The target was the bacterial ribosomal large subunit pseudouridine synthase B.

Target sequence: MHPSREVEREYAVRVFGQVDDAKLRDLSRGVQLEDGPAAFKTIKFSGGEGINQWYNVTLTEGRNREVRRLWEAVGVQVSRLIRVRYGDIPLPKGLPRGGWDGAGPRPD

Starting binder sequence: MSEREILKKFLIKQIRISEYAMYLLMKENGDADEDDEIQMEEIVNAPDDELDELLKDFGIDLDL

Here is the predicted structure of the unmutated complex.
Amino acid sequence: MHPSREVEREYAVRVFGQVDDAKLRDLSRGVQLEDGPAAFKTIKFSGGEGINQWYNVTLTEGRNREVRRLWEAVGVQVSRLIRVRYGDIPLPKGLPRGGWDGAGPRPD
Amino acid sequence: MSEREILKKFLIKQIRISEYAMYLLMKENGDADEDDEIQMEEIVNAPDDELDELLKDFGIDLDL
Repeated sequence: MHPSREVEREYAVRVFGQVDDAKLRDLSRGVQLEDGPAAFKTIKFSGGEGINQWYNVTLTEGRNREVRRLWEAVGVQVSRLIRVRYGDIPLPKGLPRGGWDGAGPRPD
Repeated sequence: MSEREILKKFLIKQIRISEYAMYLLMKENGDADEDDEIQMEEIVNAPDDELDELLKDFGIDLDL
């Protein structure tokens, strides 16, 4: 049986704190955790307000609480974490805006 | 109940089923930790309005 480290997983993460390019670079290139070096495979800003920002991140391994420990290693707290994909199994997407009955969210 | 409200209710059920299935597969593969169990319980058991609000924060708009 192969260890689970090769299954790609994707998370949506709400962080609390200032995130700058140096921290994002460290998270992509690698930081030292207590069980060895770790890095996100991908990091994408996905929105947010002020010091509460959202990122989508991927990992190809599943060390215990790895997403949380990565952000903490660069001095940023994780306030929300949701796994949105494991391998080829995603959480379903919502209804498309304005694609169903013509009553979209856009004002005229 | 409108067509859109009906479809939203089905989508919410689909989300809960998908999360539960994902959790069971992770557990079978030895990949599930305590955070994965907490997520599964929160999504499966959250009231519809709380789940709707959570998903909006992740960019999934269950428009009501």

All structures were computed rather than measured, and every effect on binding reflects how a structure prediction model judged the interface.

## Trial 1

Changing binder aspartate 33 to glutamate and phenylalanine 58 to tyrosine reduced predicted binding, and the starting design remained the parent sequence. Asp33 had grazed target Asn64 and Arg65, while Phe58 had rested against target Trp54 and Ile82. The variant could not be placed reliably, so the loss could not be traced to either change.

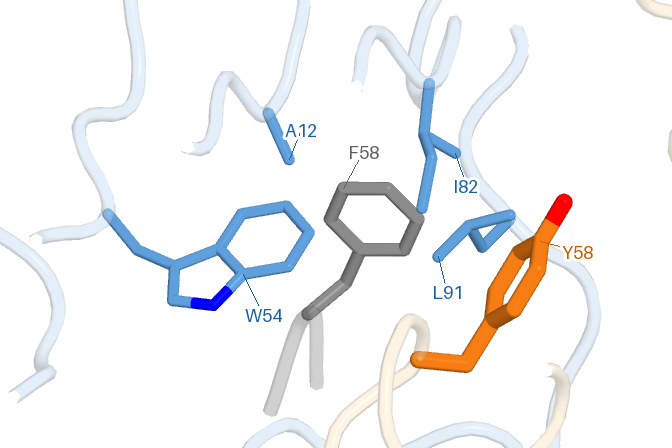
Binder phenylalanine 58 to tyrosine near target Trp54 and Ile82, with the old side chain gray, the new one orange and target residues blue. Here and below, any dashes link polar atoms that lie close in one sampled model; only those that persist from model to model count as bonds in the text.

## Trial 2

With binder methionine 26 changed to arginine, asparagine 29 to histidine and isoleucine 43 to valine, the modelled complex seemed far more loosely bound, and the changes were dropped. In helix 1, Met26 had lain against target Arg83 and Tyr86, and Asn29 had hydrogen-bonded to that tyrosine. Ile43 had only brushed the target. No dependable pose emerged, but a new positive charge beside target Arg83 may have been unfavorable.

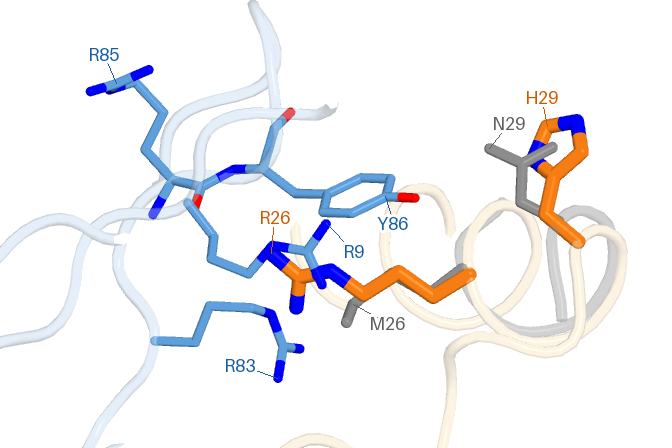
Methionine 26 to arginine and asparagine 29 to histidine, laid onto the earlier pose near target Arg83 and Tyr86.

## Trial 3

As for binder glutamate 19 to valine and aspartate 61 to alanine, predicted binding ended up about as before, and the parent sequence was kept. Position 19 exchanged a salt bridge with target Arg83 for nonpolar contact with target Leu91, and loop position 61 lost a marginal contact. The pose shifted and binder Asp57 gained a salt bridge with target Arg14, so gains may have offset losses.

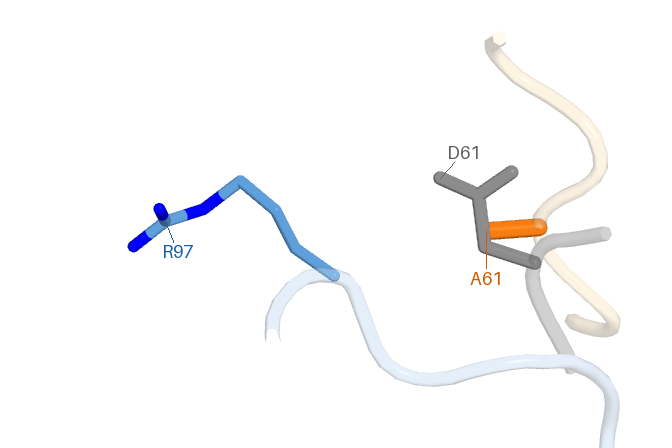
Aspartate 61 to alanine near target Arg97.

## Trial 4

Changing binder leucine 54 to glutamine and aspartate 57 to asparagine, both in helix 3, left predicted binding much as it was, and neither change was kept. Position 54 made no lasting contact in either form. The neutral Asn57 gave up the salt bridge with target Arg80, suggesting that this ion pair contributed little.

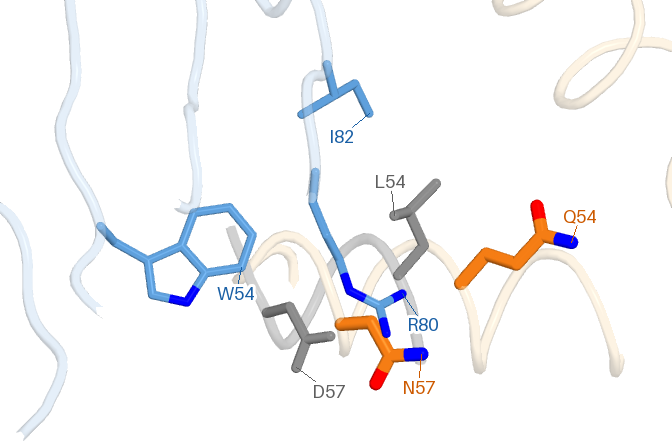
Aspartate 57 to asparagine and leucine 54 to glutamine near target Trp54, Arg80 and Ile82.

## Trial 5

With binder serine 18 changed to threonine, phenylalanine 58 to tyrosine and aspartate 61 to asparagine, the modelled complex seemed more tightly bound, and this became the parent sequence. Ser18 had met target Pro92, whereas threonine, with its extra methyl group, also reached target Leu91. Tyr58 left target Trp54 and lay along Arg80, Leu81 and Ile82, while Asn61 stayed peripheral. Tyr58 had also appeared in the weaker variant of trial 1, so its effect may have depended on the accompanying changes.

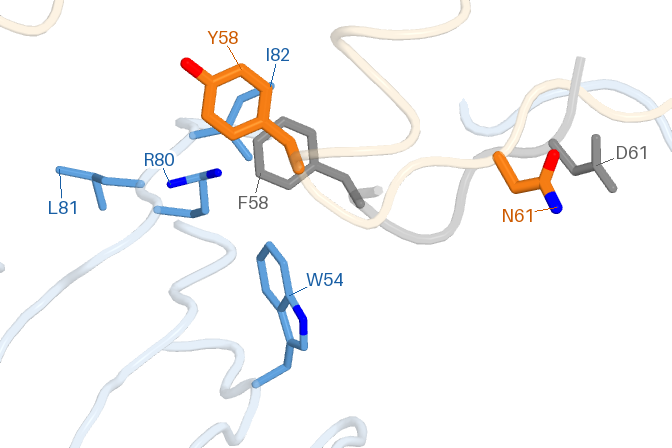
Phenylalanine 58 to tyrosine and aspartate 61 to asparagine, with the old binder laid onto the new pose near target Trp54, Arg80, Leu81 and Ile82.

## Trial 6

As for binder alanine 21 to arginine, aspartate 57 to glutamate and tyrosine 58 to alanine, the design was predicted to bind better, and all three changes were carried forward. The longer Glu57 formed its salt bridge with target Arg14 instead of Arg80. Both it and Ala58 met target Trp54, and binder Gln39 moved its hydrogen bond from the backbone of target Arg83 to that of Leu81. Removing the ring may have let helix 3 settle against the target's strands. Position 21 remained out of steady contact.

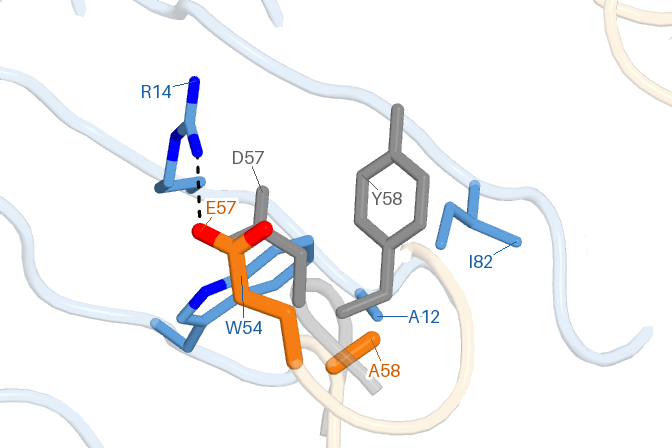
Tyrosine 58 to alanine and aspartate 57 to glutamate, with the old binder laid onto the new pose near target Arg14, Trp54 and Ile82.

## Trial 7

Changing binder leucine 7 to phenylalanine, threonine 18 to isoleucine and glutamate 57 to asparagine sharply reduced predicted binding, and the variant was set aside. Phe7 engaged target Leu95 and Trp100 more fully, and Ile18 kept the contacts with target Leu91 and Pro92. However, Asn57 lost the salt bridge with target Arg14, and binder Gln39 lost its bond to the target backbone. These polar losses may have mattered, although Asn57 had been tolerated in trial 4, before the Arg14 pairing was established.

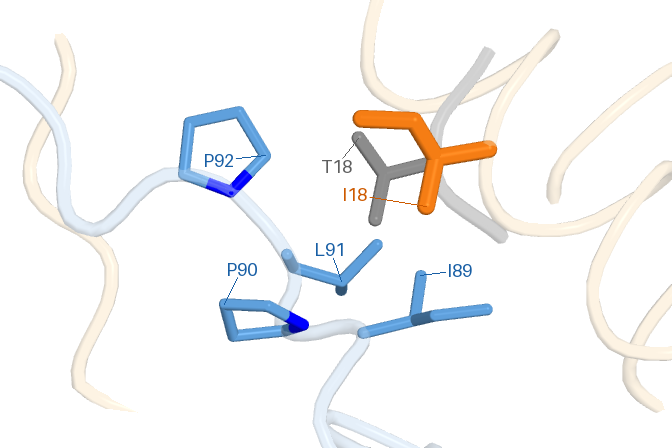
Threonine 18 to isoleucine near target Ile89, Pro90, Leu91 and Pro92.

## Trial 8

With binder glutamate 19 changed to glutamine and aspartate 33 to serine, the modelled complex seemed more tightly bound, and this became the parent sequence. Gln19 stayed against target Leu91 but replaced the salt bridge with target Arg83 by a hydrogen bond to its backbone. An amide can donate such a bond, which a carboxylate cannot. In the binder loop, position 33 switched its hydrogen bond from the backbone of target Arg65 to Asn64, which also gained a backbone hydrogen bond with binder Asp35. Either change could have driven the gain.

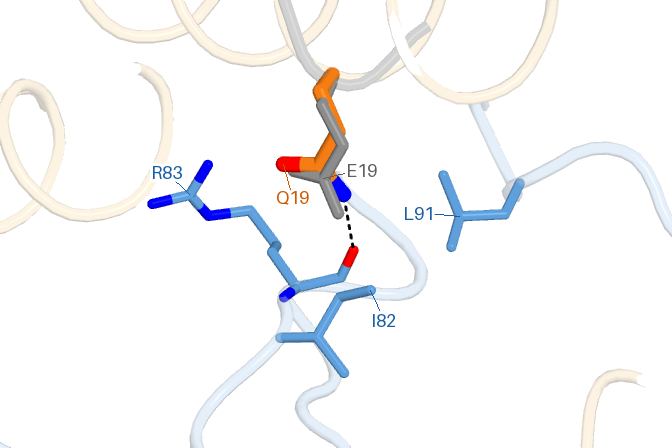
Glutamate 19 to glutamine near target Ile82, Arg83 and Leu91.

## Trial 9

As for binder leucine 7 to phenylalanine, threonine 18 to tryptophan and leucine 54 to tyrosine, predicted binding ended up far worse, and the parent sequence stood. Trp18 spread over target Arg83 to Arg85 and Ile89 to Pro92, while binder Met22 lost Arg83 and Arg85, suggesting that the large ring crowded its neighbor. Phe7 retained target Leu95 but lost Trp100 and Pro105. Tyr54 left target Trp54 and hydrogen-bonded to the backbone of target Leu81.

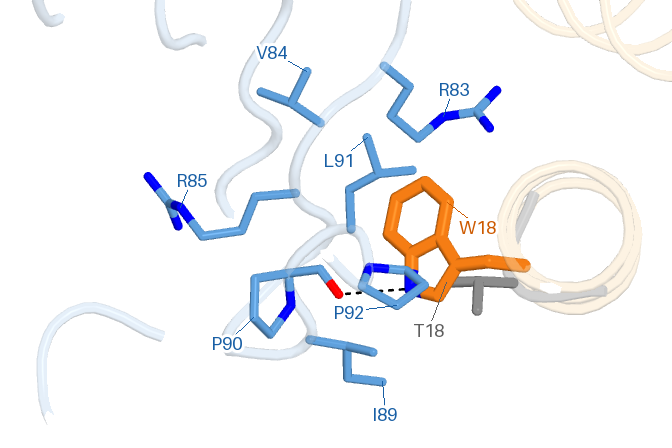
Threonine 18 to tryptophan near target Arg83 to Arg85 and Ile89 to Pro92.

## Trial 10

Changing binder methionine 22 to phenylalanine, methionine 26 to leucine and isoleucine 60 to tyrosine reduced predicted binding, and none was retained. Phe22 and Leu26 preserved the methionines' contacts, and Tyr60 gained a hydrogen bond to target Asn56. However, binder Asp31 lost its hold on target Tyr86, and binder Gln19 left target Leu91. The less flexible replacements in helix 1 may have disturbed the fit around them.

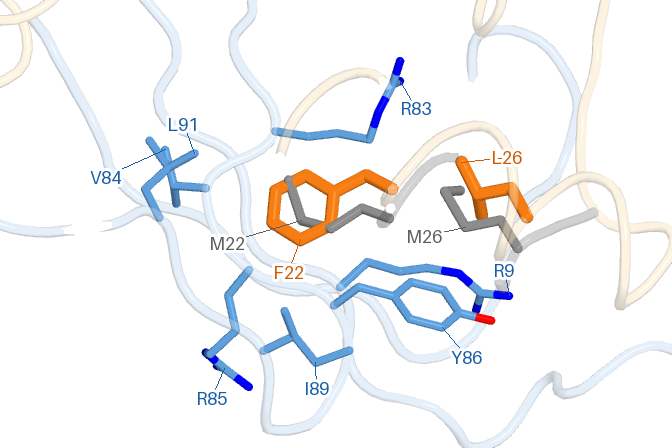
Methionine 22 to phenylalanine and methionine 26 to leucine near target Arg83, Tyr86, Ile89 and Leu91.

## Trial 11

With binder glutamine 19 changed to asparagine, leucine 55 to valine and alanine 58 to leucine, the modelled complex seemed much looser, and the changes were dropped. The shorter Asn19 kept the bond to the backbone of target Arg83 but no longer reached target Leu91. Val55 lost its faint contacts, and Leu58 met target Ile82 instead of Trp54. Binder Ile15, Thr18 and Leu54 also lost contacts, suggesting a poorer fit for both helices 1 and 3.

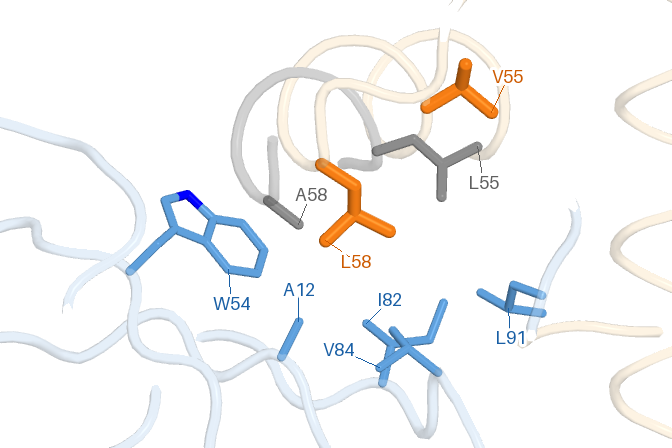
Alanine 58 to leucine and leucine 55 to valine near target Trp54, Ile82 and Leu91.

## Trial 12

As for binder aspartate 36 to asparagine, glutamine 39 to tyrosine and leucine 54 to alanine, the design was predicted to bind far worse and was not kept. In helix 2, Asn36 made a hydrogen bond in place of the salt bridge with target Arg83, and Tyr39 bonded to that arginine's backbone instead of the backbone of target Leu81. Ala54 lost target Trp54, and binder Ser33 and Asp35 released target Asn64. Disruption of this polar network was a plausible cause.

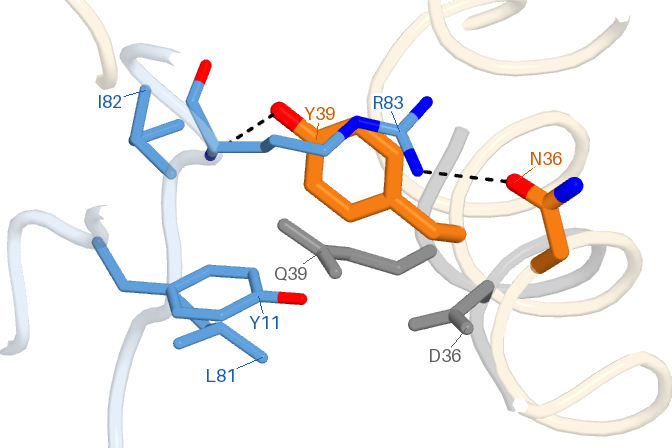
Glutamine 39 to tyrosine and aspartate 36 to asparagine near target Tyr11, Leu81, Ile82 and Arg83.

## Trial 13

Changing binder asparagine 29 to tyrosine and alanine 58 to valine reduced predicted binding, leaving the parent sequence in place. Tyr29 lay against target Val7 and Tyr86 but lost the hydrogen bond to the latter. Val58 kept target Trp54 and added Ala12. The extra nonpolar contact apparently did not repay the polar losses, which included the links from binder Asp35 to target Arg68 and from binder Gln39 to target Leu81.

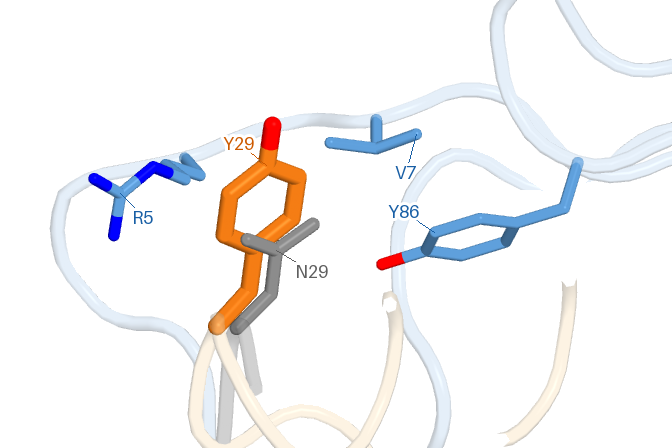
Asparagine 29 to tyrosine near target Val7 and Tyr86.

## Trial 14

With binder isoleucine 6 changed to alanine, aspartate 31 to tryptophan and glutamate 57 to tyrosine, the modelled complex seemed far more loosely bound, and the variant was discarded. Ile6 had made no steady contact, but Asp31 had bonded to target Arg9 and Tyr86, and Glu57 to target Arg14. No trustworthy pose was obtained, though neither aromatic replacement could have formed the original salt bridges.

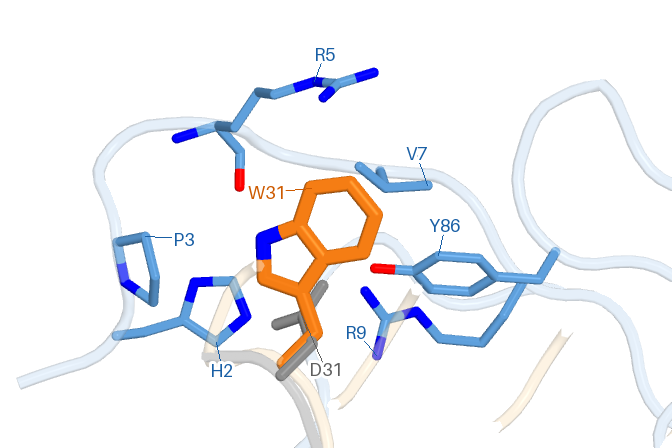
Aspartate 31 to tryptophan, laid onto the earlier pose near target Val7, Arg9 and Tyr86.

## Trial 15

As for binder leucine 7 to glutamate and methionine 22 to isoleucine, predicted binding ended up far worse, and neither change was kept. The charged Glu7 withdrew from the nonpolar patch of target Leu95, Trp100 and Pro105. The shorter, branched Ile22 lost target Arg85 and Leu91. Helix 1 thus appeared less well anchored, and binder Ser33 and Asp35 also lost polar contacts.

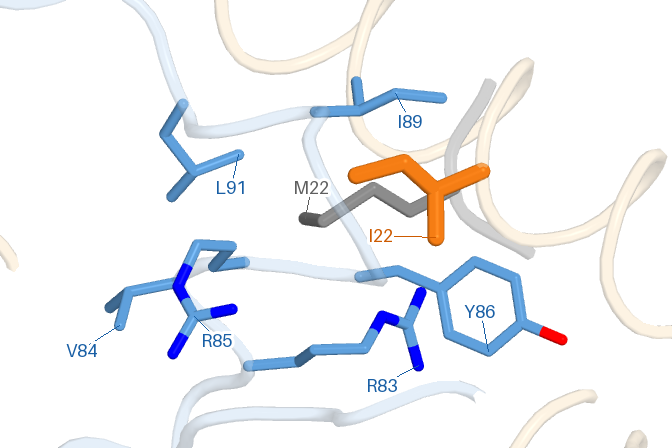
Methionine 22 to isoleucine near target Arg83, Arg85, Tyr86, Ile89 and Leu91.

## Trial 16

Changing binder phenylalanine 10 to leucine, isoleucine 43 to valine and isoleucine 60 to lysine greatly reduced predicted binding, and the parent sequence was retained. Leu10 lost target Pro105 and Lys60 made no lasting contact, while Val43 still met target Ile82. The pose shifted, bringing binder Arg4 onto the target but separating binder Leu7 and Ile15 from target Leu95 and Leu91, respectively. Lost nonpolar packing may have outweighed the new contacts.

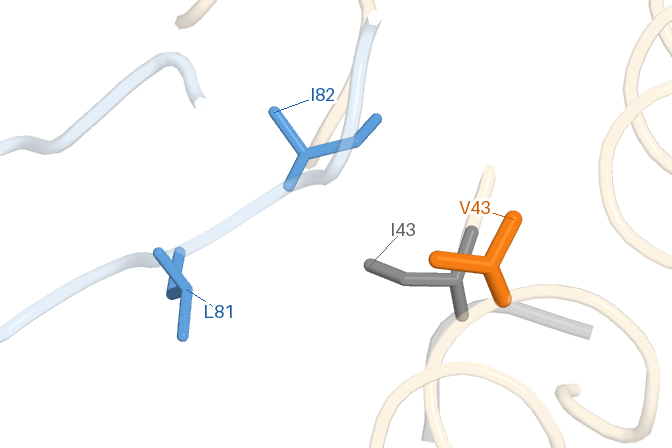
Isoleucine 43 to valine near target Leu81 and Ile82.

## Trial 17

With binder leucine 7 changed to phenylalanine, asparagine 29 to glutamine and leucine 55 to glutamine, the modelled complex seemed much looser, and the changes were dropped. Gln29 preserved the hydrogen bond to target Tyr86, Phe7 lost target Pro105, and Gln55 lost its slight contacts. Binder Ile15, Thr18 and Asp35 also lost partners. Every variant with Phe7 had fared far worse, which cast suspicion on the ring, although it was never tested alone.

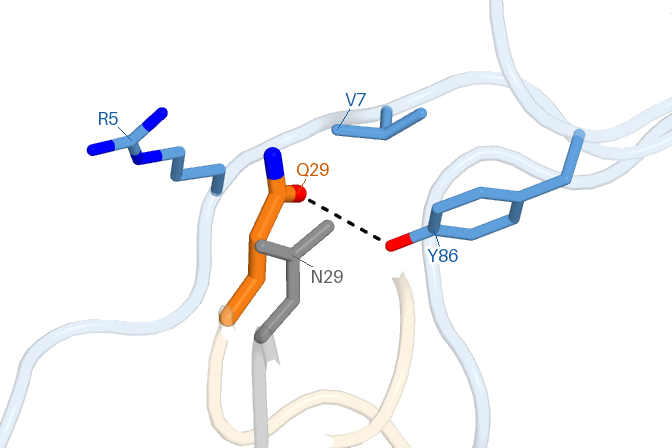
Asparagine 29 to glutamine near target Val7 and Tyr86.

## Final design

The best design was that of trial 8, which had a confidently modelled interface and was predicted to bind far better than the start. It carried the changes of trials 5, 6 and 8, giving binder Thr18, Gln19, Arg21, Ser33, Glu57, Ala58 and Asn61.

Final binder sequence: MSEREILKKFLIKQIRITQYRMYLLMKENGDASEDDEIQMEEIVNAPDDELDELLKEAGINLDL

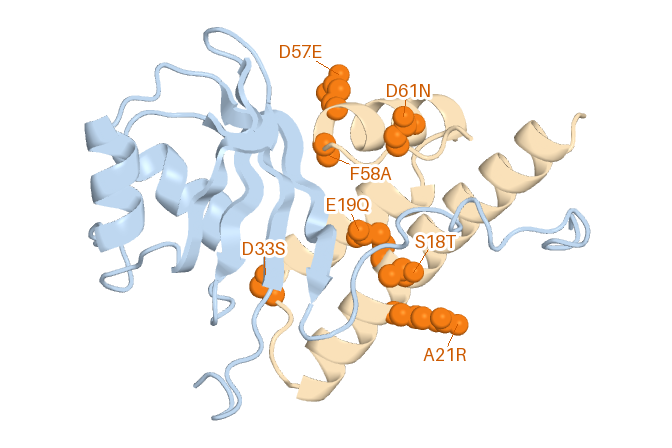
The final complex, with the target pale blue, the binder pale orange and side chains that differ from the start as orange spheres.

Along binder helix 1, the predictions favored close-fitting, largely nonpolar side chains: Leu7 and Phe10 at the target patch of Leu95, Trp100 and Pro105, Ile15 and Thr18 against target Leu91 and Pro92, and flexible Met22 and Met26 beside target Arg83 and Tyr86. They also favored binder amides, with Gln19 and Gln39 bonding to the backbone of target Arg83 and Leu81, and Asn29 to target Tyr86. Acidic binder residues 31, 35, 36 and 57 paired with target Arg9, Arg68, Arg83 and Arg14, respectively. Small side chains suited binder position 33, where serine met target Asn64, and position 58, where alanine met target Trp54.

The predictions disfavored variants with new aromatic rings at binder positions 7, 18, 22, 29, 31 or 39, with charges at 7 or 26, or with removal of the final design's salt bridges. Because changes were always made in groups, these preferences remained inferences about individual positions.